Tuning a Minibinder Against a Bacterial DUF2971 Protein

The target is a bacterial protein containing a DUF2971 domain. Its site is mostly helical, bringing a stretch near the start of the chain together with one near the end, and it mixes hydrophobic side chains with polar and acidic ones. All structures and binding effects described here come from computation, and none has been measured.

Target sequence: MDEVYYRRYTELPSLIHMLTYSELTLLDPRSWDDKNDSYFLSKYREKKKLKSVLALCFTQAKETYHHWRVFAPGSAGVCVRFKGSALEPSIRKITGLRFKPVEYLTVAELRKKGITTSKLPFSKRFAFQPENEVRLLWESKTEERTSLSIPISLFAISRITLSPWLHPSLADEVKSLLKSVDGCKKLNIYRSTLISNSEWMKHGAAAT

Starting binder, 72 residues: MSEEEDKGFSQAFFRLLFFIFLFLFEAHREGMSDEDVNEKVETMLRDSGLSPPEVEEIRRRARRFMRKLKRR

The two are predicted to dock like this:
């Protein structure tokens, strides 16, 4: 069976929180920079008469330069890779959670066929298709919340990748720090080689 | 054993340790004196509200990283 992986780009303080409490935290999307996306989520909340809509975003895309620059810029960025087989059961246990790929649509497609209310929280402009987003969404008609933490097993974390812009000396200390968190000794933690890969460079040197 | 017994160090401990590592790296690059570096680290620890064992463990890890940064 092929494993499905989900990647979350975030920053070191949020990762420390995740590891020390063994949880994911969904937040209010009204703080998001993308106004088209936040508008659809606001309309969904309004039309469904919900007190809360909270979200957390993952990608199925493999590592790219653009994912780092957009979602985890700077040297404190991290990418957490989750095993779907271990993560999805934790999600399914919680009422009000949905975990679905985002559908990417053009304005022309919306003009021709419209959009239903149920699709609003999982629809983005086609220009964002390279994000390859999978969205975790929580909703409630009765609870008003600005955040929701859900328990996860740290076993669901198959890899933590530190920013390619983190200095190697600092990366060594950060790796040591993260592995010293209770239950984290065996985590696989690497610094990204995206912008400096020795195997890539060896092939160039060997060019004929 | 730590006074947190079998629970290990707090989330606040790891967050502060990360910020101290970042500070130490930047201070080294900027050429700050050891005296000024130690004074700032002690201020951060004093203001942290961490337990005495947590404070001492940060001191130990910070001193080790400072020595690594000074290696020729």

The binder's second helix lays Gln11, Phe14, Leu17, Phe18, Phe21 and Phe25 across the site, and its fourth adds Arg61, Phe65 and Lys68. Substitutions always refer to the binder. Each design is built on and compared with the baseline, the best design so far.

The first design, F14H, is predicted to bind far worse. The binder's Phe14, on the second helix, rests against the target's Ile16, Thr20, Leu177, Ser180 and Val181. Histidine is smaller and more polar, probably a poor match for this largely hydrophobic patch, though the complex is too uncertain to show where it sits.

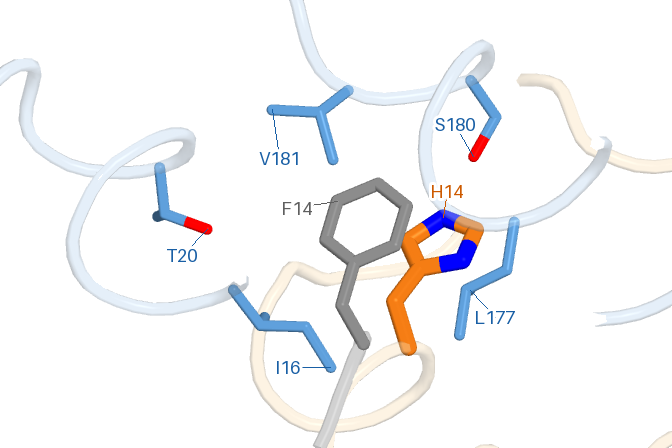
F14H beside the target's Ile16, Leu177 and Val181, with the old side chain gray, the new one orange and target residues blue. Each close-up shows one of several predicted models, with close polar atoms joined by dashes; a bond that most other predictions lack is treated as absent in the text.

Pairing F14H with R15V also ranks far lower. Here the binder's His14 meets the target's Ile16, Leu177 and Val181 and hydrogen-bonds to Ser180, but loses Thr20. Next door, the binder's Arg15 only grazed the target's Pro13 and Ile16, whereas valine settles against Ile16. These new contacts do not rescue the design, and the baseline stands.

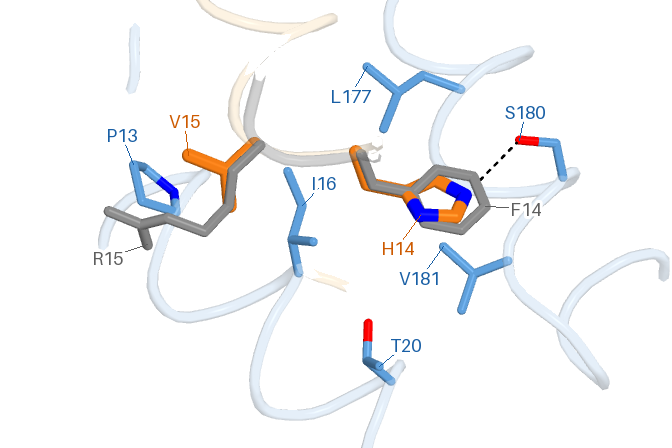
F14H and R15V near the target's Pro13, Ile16, Leu177 and Ser180.

With F18W and R72E, the design is expected to be a stronger binder. On the second helix, Trp18 keeps the phenylalanine's contacts with the target's Leu12, Ala76 and Val174, while giving up Pro13. Its broader ring may fill this hydrophobic space more fully. At the binder's tail, Arg72 had no lasting partner, but glutamate hydrogen-bonds to the target's Ser169. Either change could be responsible, and both enter the baseline.

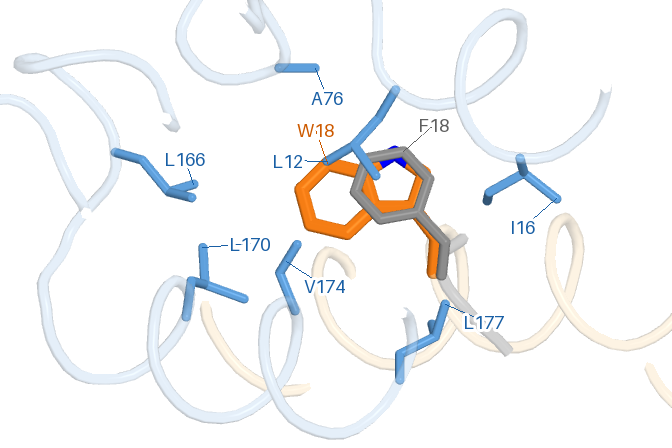
F18W among the target's Leu12, Ala76 and Val174.

E72S ranks about level, so Glu72 stays. The short serine loses the hydrogen bond to the target's Ser169, suggesting that this bond is worth little. That points toward Trp18 as the source of the previous gain, although removing Arg72 could also have helped.

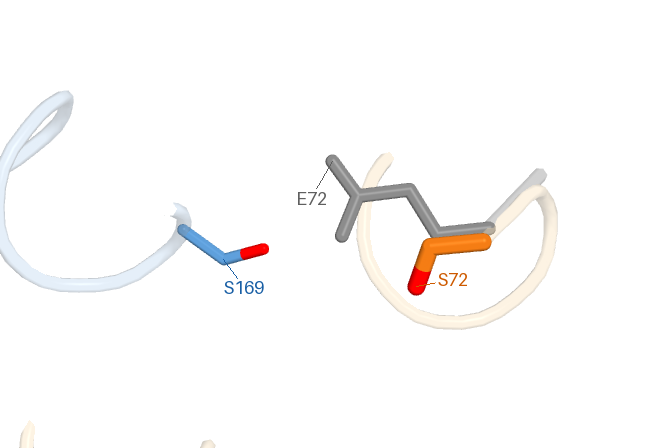
E72S next to the target's Ser169.

Combining G8Y and K68N gives a design predicted to bind much worse. The binder's loop residue Gly8 brushed the target's Asp182, and tyrosine finds no consistent contact. On the fourth helix, Lys68 formed a salt bridge with the target's Glu173, which the shorter, neutral asparagine hardly reaches. The lost charge pair is a plausible cause, but so is losing glycine's backbone freedom.

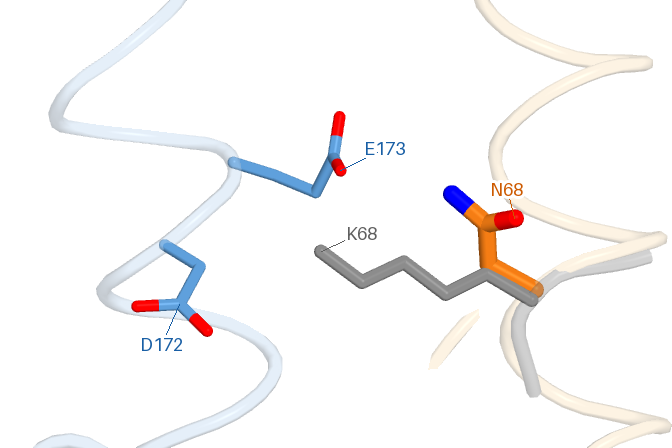
K68N opposite the target's Asp172 and Glu173.

L22F with F25L ranks far lower. Along the second helix, Leu22 only skimmed the target's Leu170, while Phe22 lies against both Leu170 and Ser75. Leu25 keeps the target's His167 but loses the Leu170 contact that Phe25 made. Elsewhere, the binder's Arg64 gains a salt bridge to the target's Glu173, but Phe14 and Phe21 each lose partners. Moving the ring may shift how the whole helix sits.

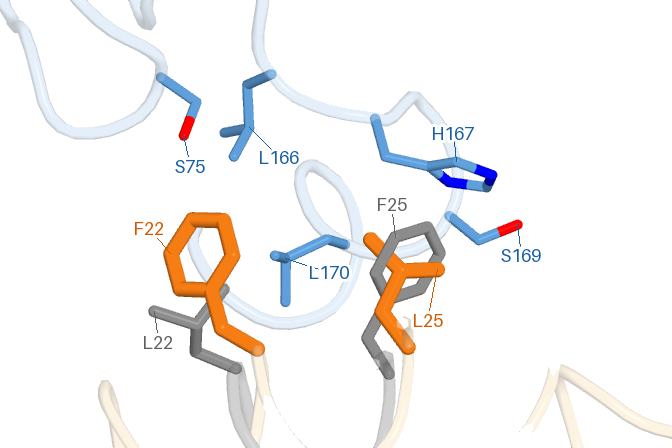
L22F and F25L by the target's Ser75, His167 and Leu170.

The design carrying F65W and K68I is expected to be a far weaker binder. On the fourth helix, Phe65 lay against the target's Leu170 and Glu173, beside the Lys68 salt bridge. Tryptophan may be too bulky, and isoleucine cannot pair with an acid, but no reliable binding arrangement emerges to test either idea.

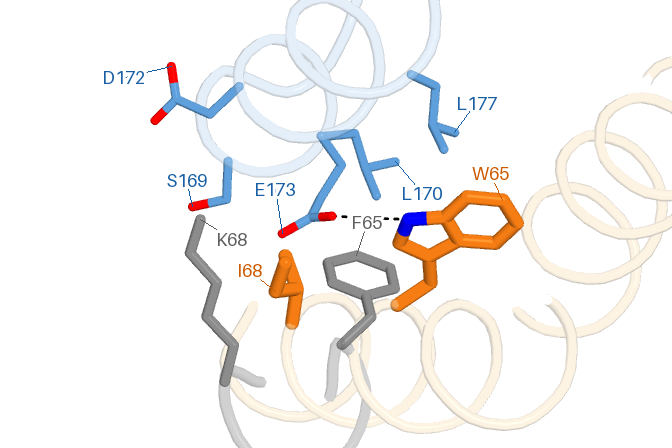
F65W and K68I near the target's Leu170, Asp172 and Glu173.

Q11K is predicted to bind worse. Early in the second helix, Gln11 hydrogen-bonds to the target's His17 and lies against His17, Thr20 and Tyr21. Lysine keeps all of this, so the contacts do not explain the drop. A positive charge may be unwelcome beside the histidine.

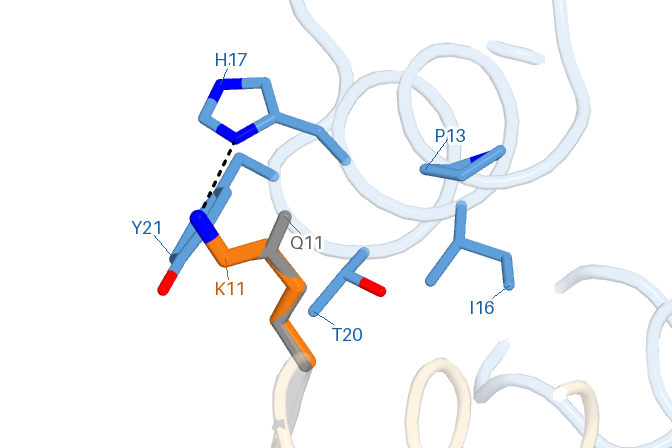
Q11K facing the target's His17, Thr20 and Tyr21.

Q11E ranks higher and joins the baseline. Glutamate has the same target partners as glutamine, including the His17 hydrogen bond. Elsewhere, the binder's Phe65 picks up the target's Ser169, and Phe14 lets go of Thr20. Since lysine and glutamate move the outcome in opposite directions, charge is a likely factor: a carboxylate can be a better hydrogen-bond acceptor for histidine than a neutral amide.

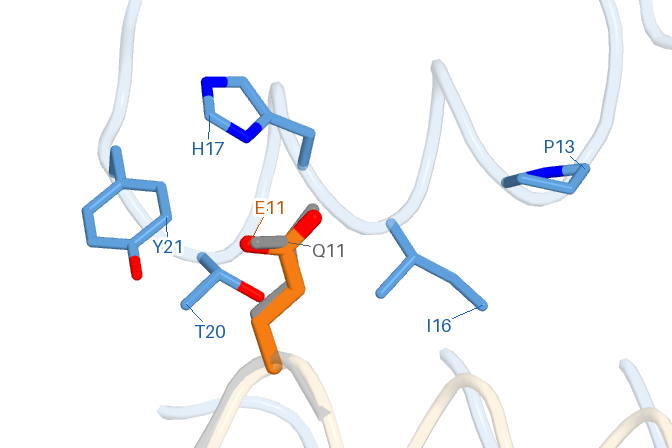
Q11E facing the target's His17, Thr20 and Tyr21.

Together, F14H and E57R are predicted to make the design bind worse. The binder's His14 keeps the target's Ile16, Leu177 and Val181 but loses Ser180, while position 57, on the fourth helix, has no stable target partner before or after. The binder's Asp6 takes over from Arg61 in bonding to the target's Ser180, and its Glu5 comes close to the target's similarly charged Asp182. That repulsion may add to the cost of a polar ring.

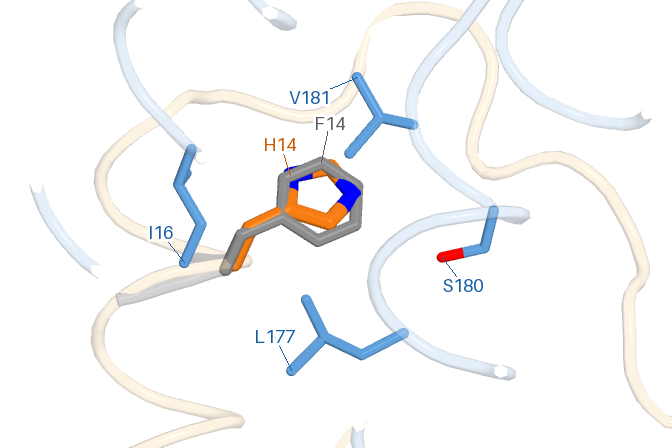
F14H amid the target's Ile16, Leu177, Ser180 and Val181.

L22K leaves predicted binding about unchanged and is not kept. Like leucine, lysine makes only glancing contact with the target's Leu170, and the binder's Phe65 slips off the target's Ser169. Position 22 seems peripheral enough to tolerate a charge.

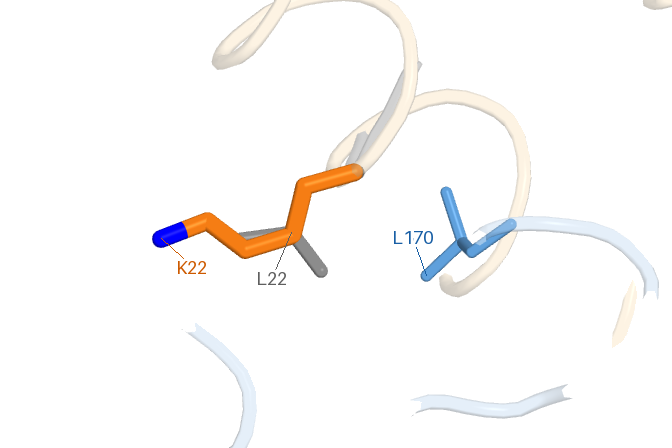
L22K alongside the target's Leu170.

E11F plus R61L also ranks about the same, and the baseline stays. The binder's Phe11 gives up the hydrogen bond to the target's His17 but covers Ile16 as well as His17, Thr20 and Tyr21. On the fourth helix, Leu61 loses arginine's bond to the target's Ser180. The binder's Phe14 also loses the target's Ile16, and Arg15 its bond to the Pro13 backbone. Added hydrophobic contact may offset these losses, though the two effects cannot be separated.

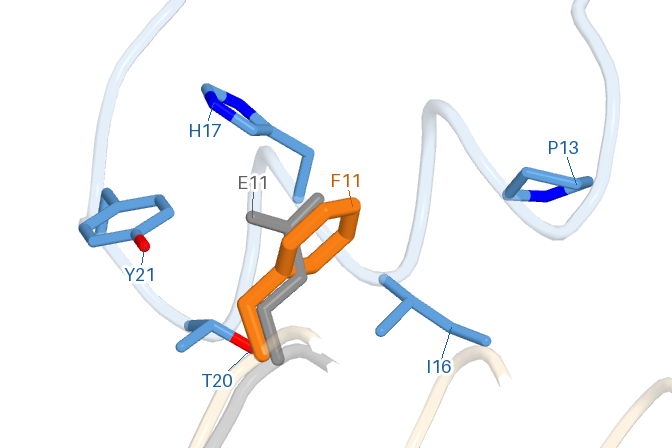
E11F against the target's Ile16, His17, Thr20 and Tyr21.

F14H alone, now on the improved baseline, is expected to be a much weaker binder. Histidine still reaches the target's Ile16, Leu177 and Val181, and even hydrogen-bonds to Ser180. One such bond probably cannot repay the cost of pulling a polar ring out of water and into hydrophobic surroundings.

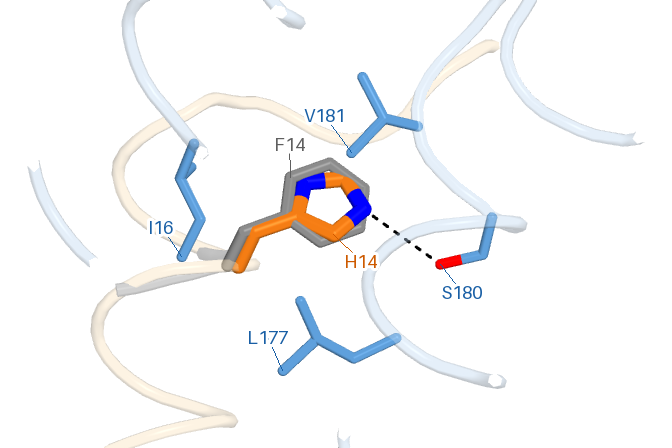
F14H with the target's Ile16, Leu177, Ser180 and Val181.

A design with F14H and F21L ranks lower. The binder's His14 again trades a hydrophobic ring for a bond to the target's Ser180. Farther along the helix, Leu21 keeps the target's Glu173 but loses Leu177, while the binder's Trp18 gains the target's Leu170. The drop is milder than with F14H alone, perhaps because the helix resettles, but the contacts give no firm explanation.

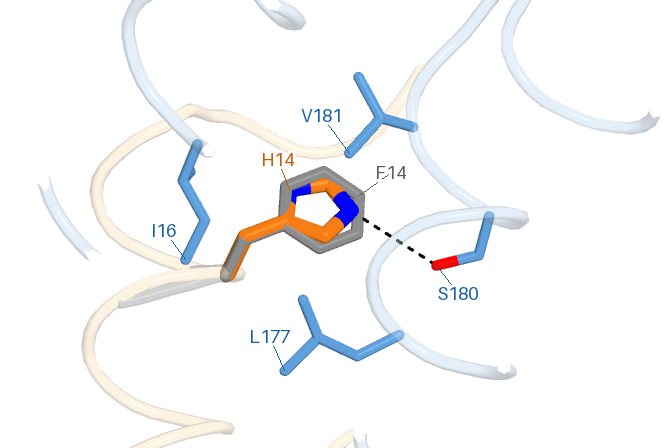
F14H set between the target's Ile16, Leu177, Ser180 and Val181.

F14W with L17S is predicted to bind far worse. The binder's Phe14 and Leu17, a helical turn apart, both leaned on the target's Leu177. Tryptophan could crowd that patch, and serine removes hydrophobic cover, but the modelled complex is too uncertain to assign blame.

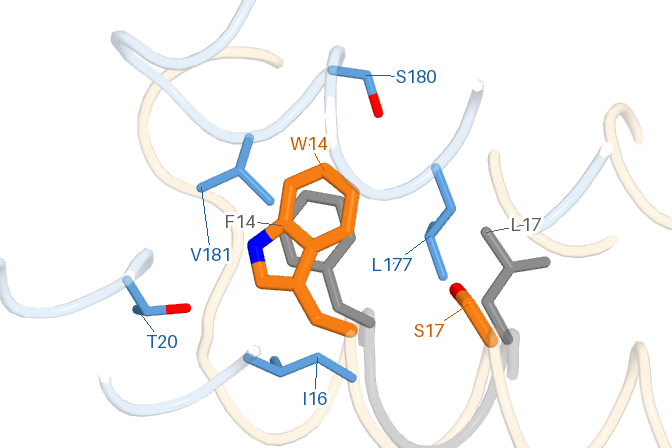
F14W and L17S around the target's Ile16, Leu177 and Val181.

F65V ranks lower. The binder's Phe65 spanned the target's Ser169, Leu170 and Glu173, whereas valine reaches only Glu173, and Lys68 loses a salt bridge to the target's Asp172. Small gains by the binder's Trp18, Phe21 and Arg64 do not compensate. Valine is probably too short, and its branching also suits helices less well.

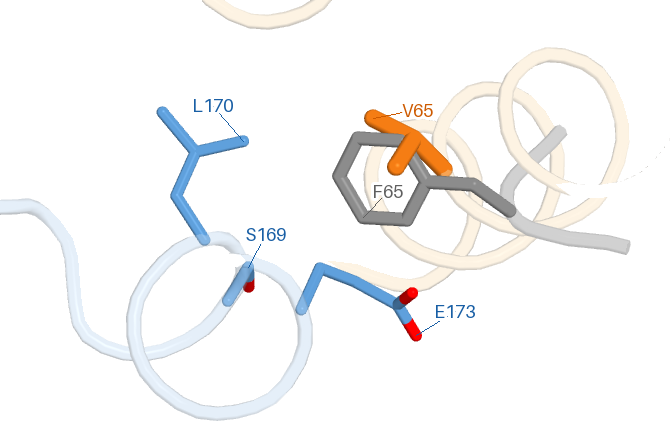
F65V near the target's Ser169, Leu170 and Glu173.

The best design overall carries Q11E, F18W and R72E. It is predicted to bind far better than the start, with a confidently modelled interface.

Final binder: MSEEEDKGFSEAFFRLLWFIFLFLFEAHREGMSDEDVNEKVETMLRDSGLSPPEVEEIRRRARRFMRKLKRE

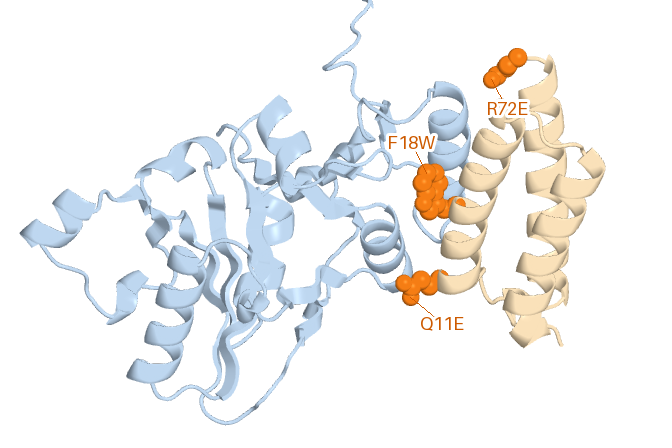
The whole final complex, with the target pale blue, the binder pale orange and side chains that differ from the start as orange spheres.

The predictions favor a hydrophobic stripe along the binder's second helix. Its clearest requirement is phenylalanine at 14, against the target's Ile16, Leu177 and Val181. Tryptophan at 18 appears to suit the target's Leu12, Ala76 and Val174. The binder's Leu17, Phe21 and Phe25 complete the stripe and look worth keeping, although each was changed only alongside another residue. On the fourth helix, the predictions favor phenylalanine at 65 over the target's Leu170 and, less certainly, lysine at 68 facing its Asp172 and Glu173.

Beside the target's His17, glutamate is favored at binder position 11, with phenylalanine a possible alternative, while positions 22 and 72 seem more forgiving. The predictions argue against histidine at 14, lysine at 11 and shrinking the ring at 65, and they suggest that an extra hydrogen bond is a poor trade for well-fitted hydrophobic contact.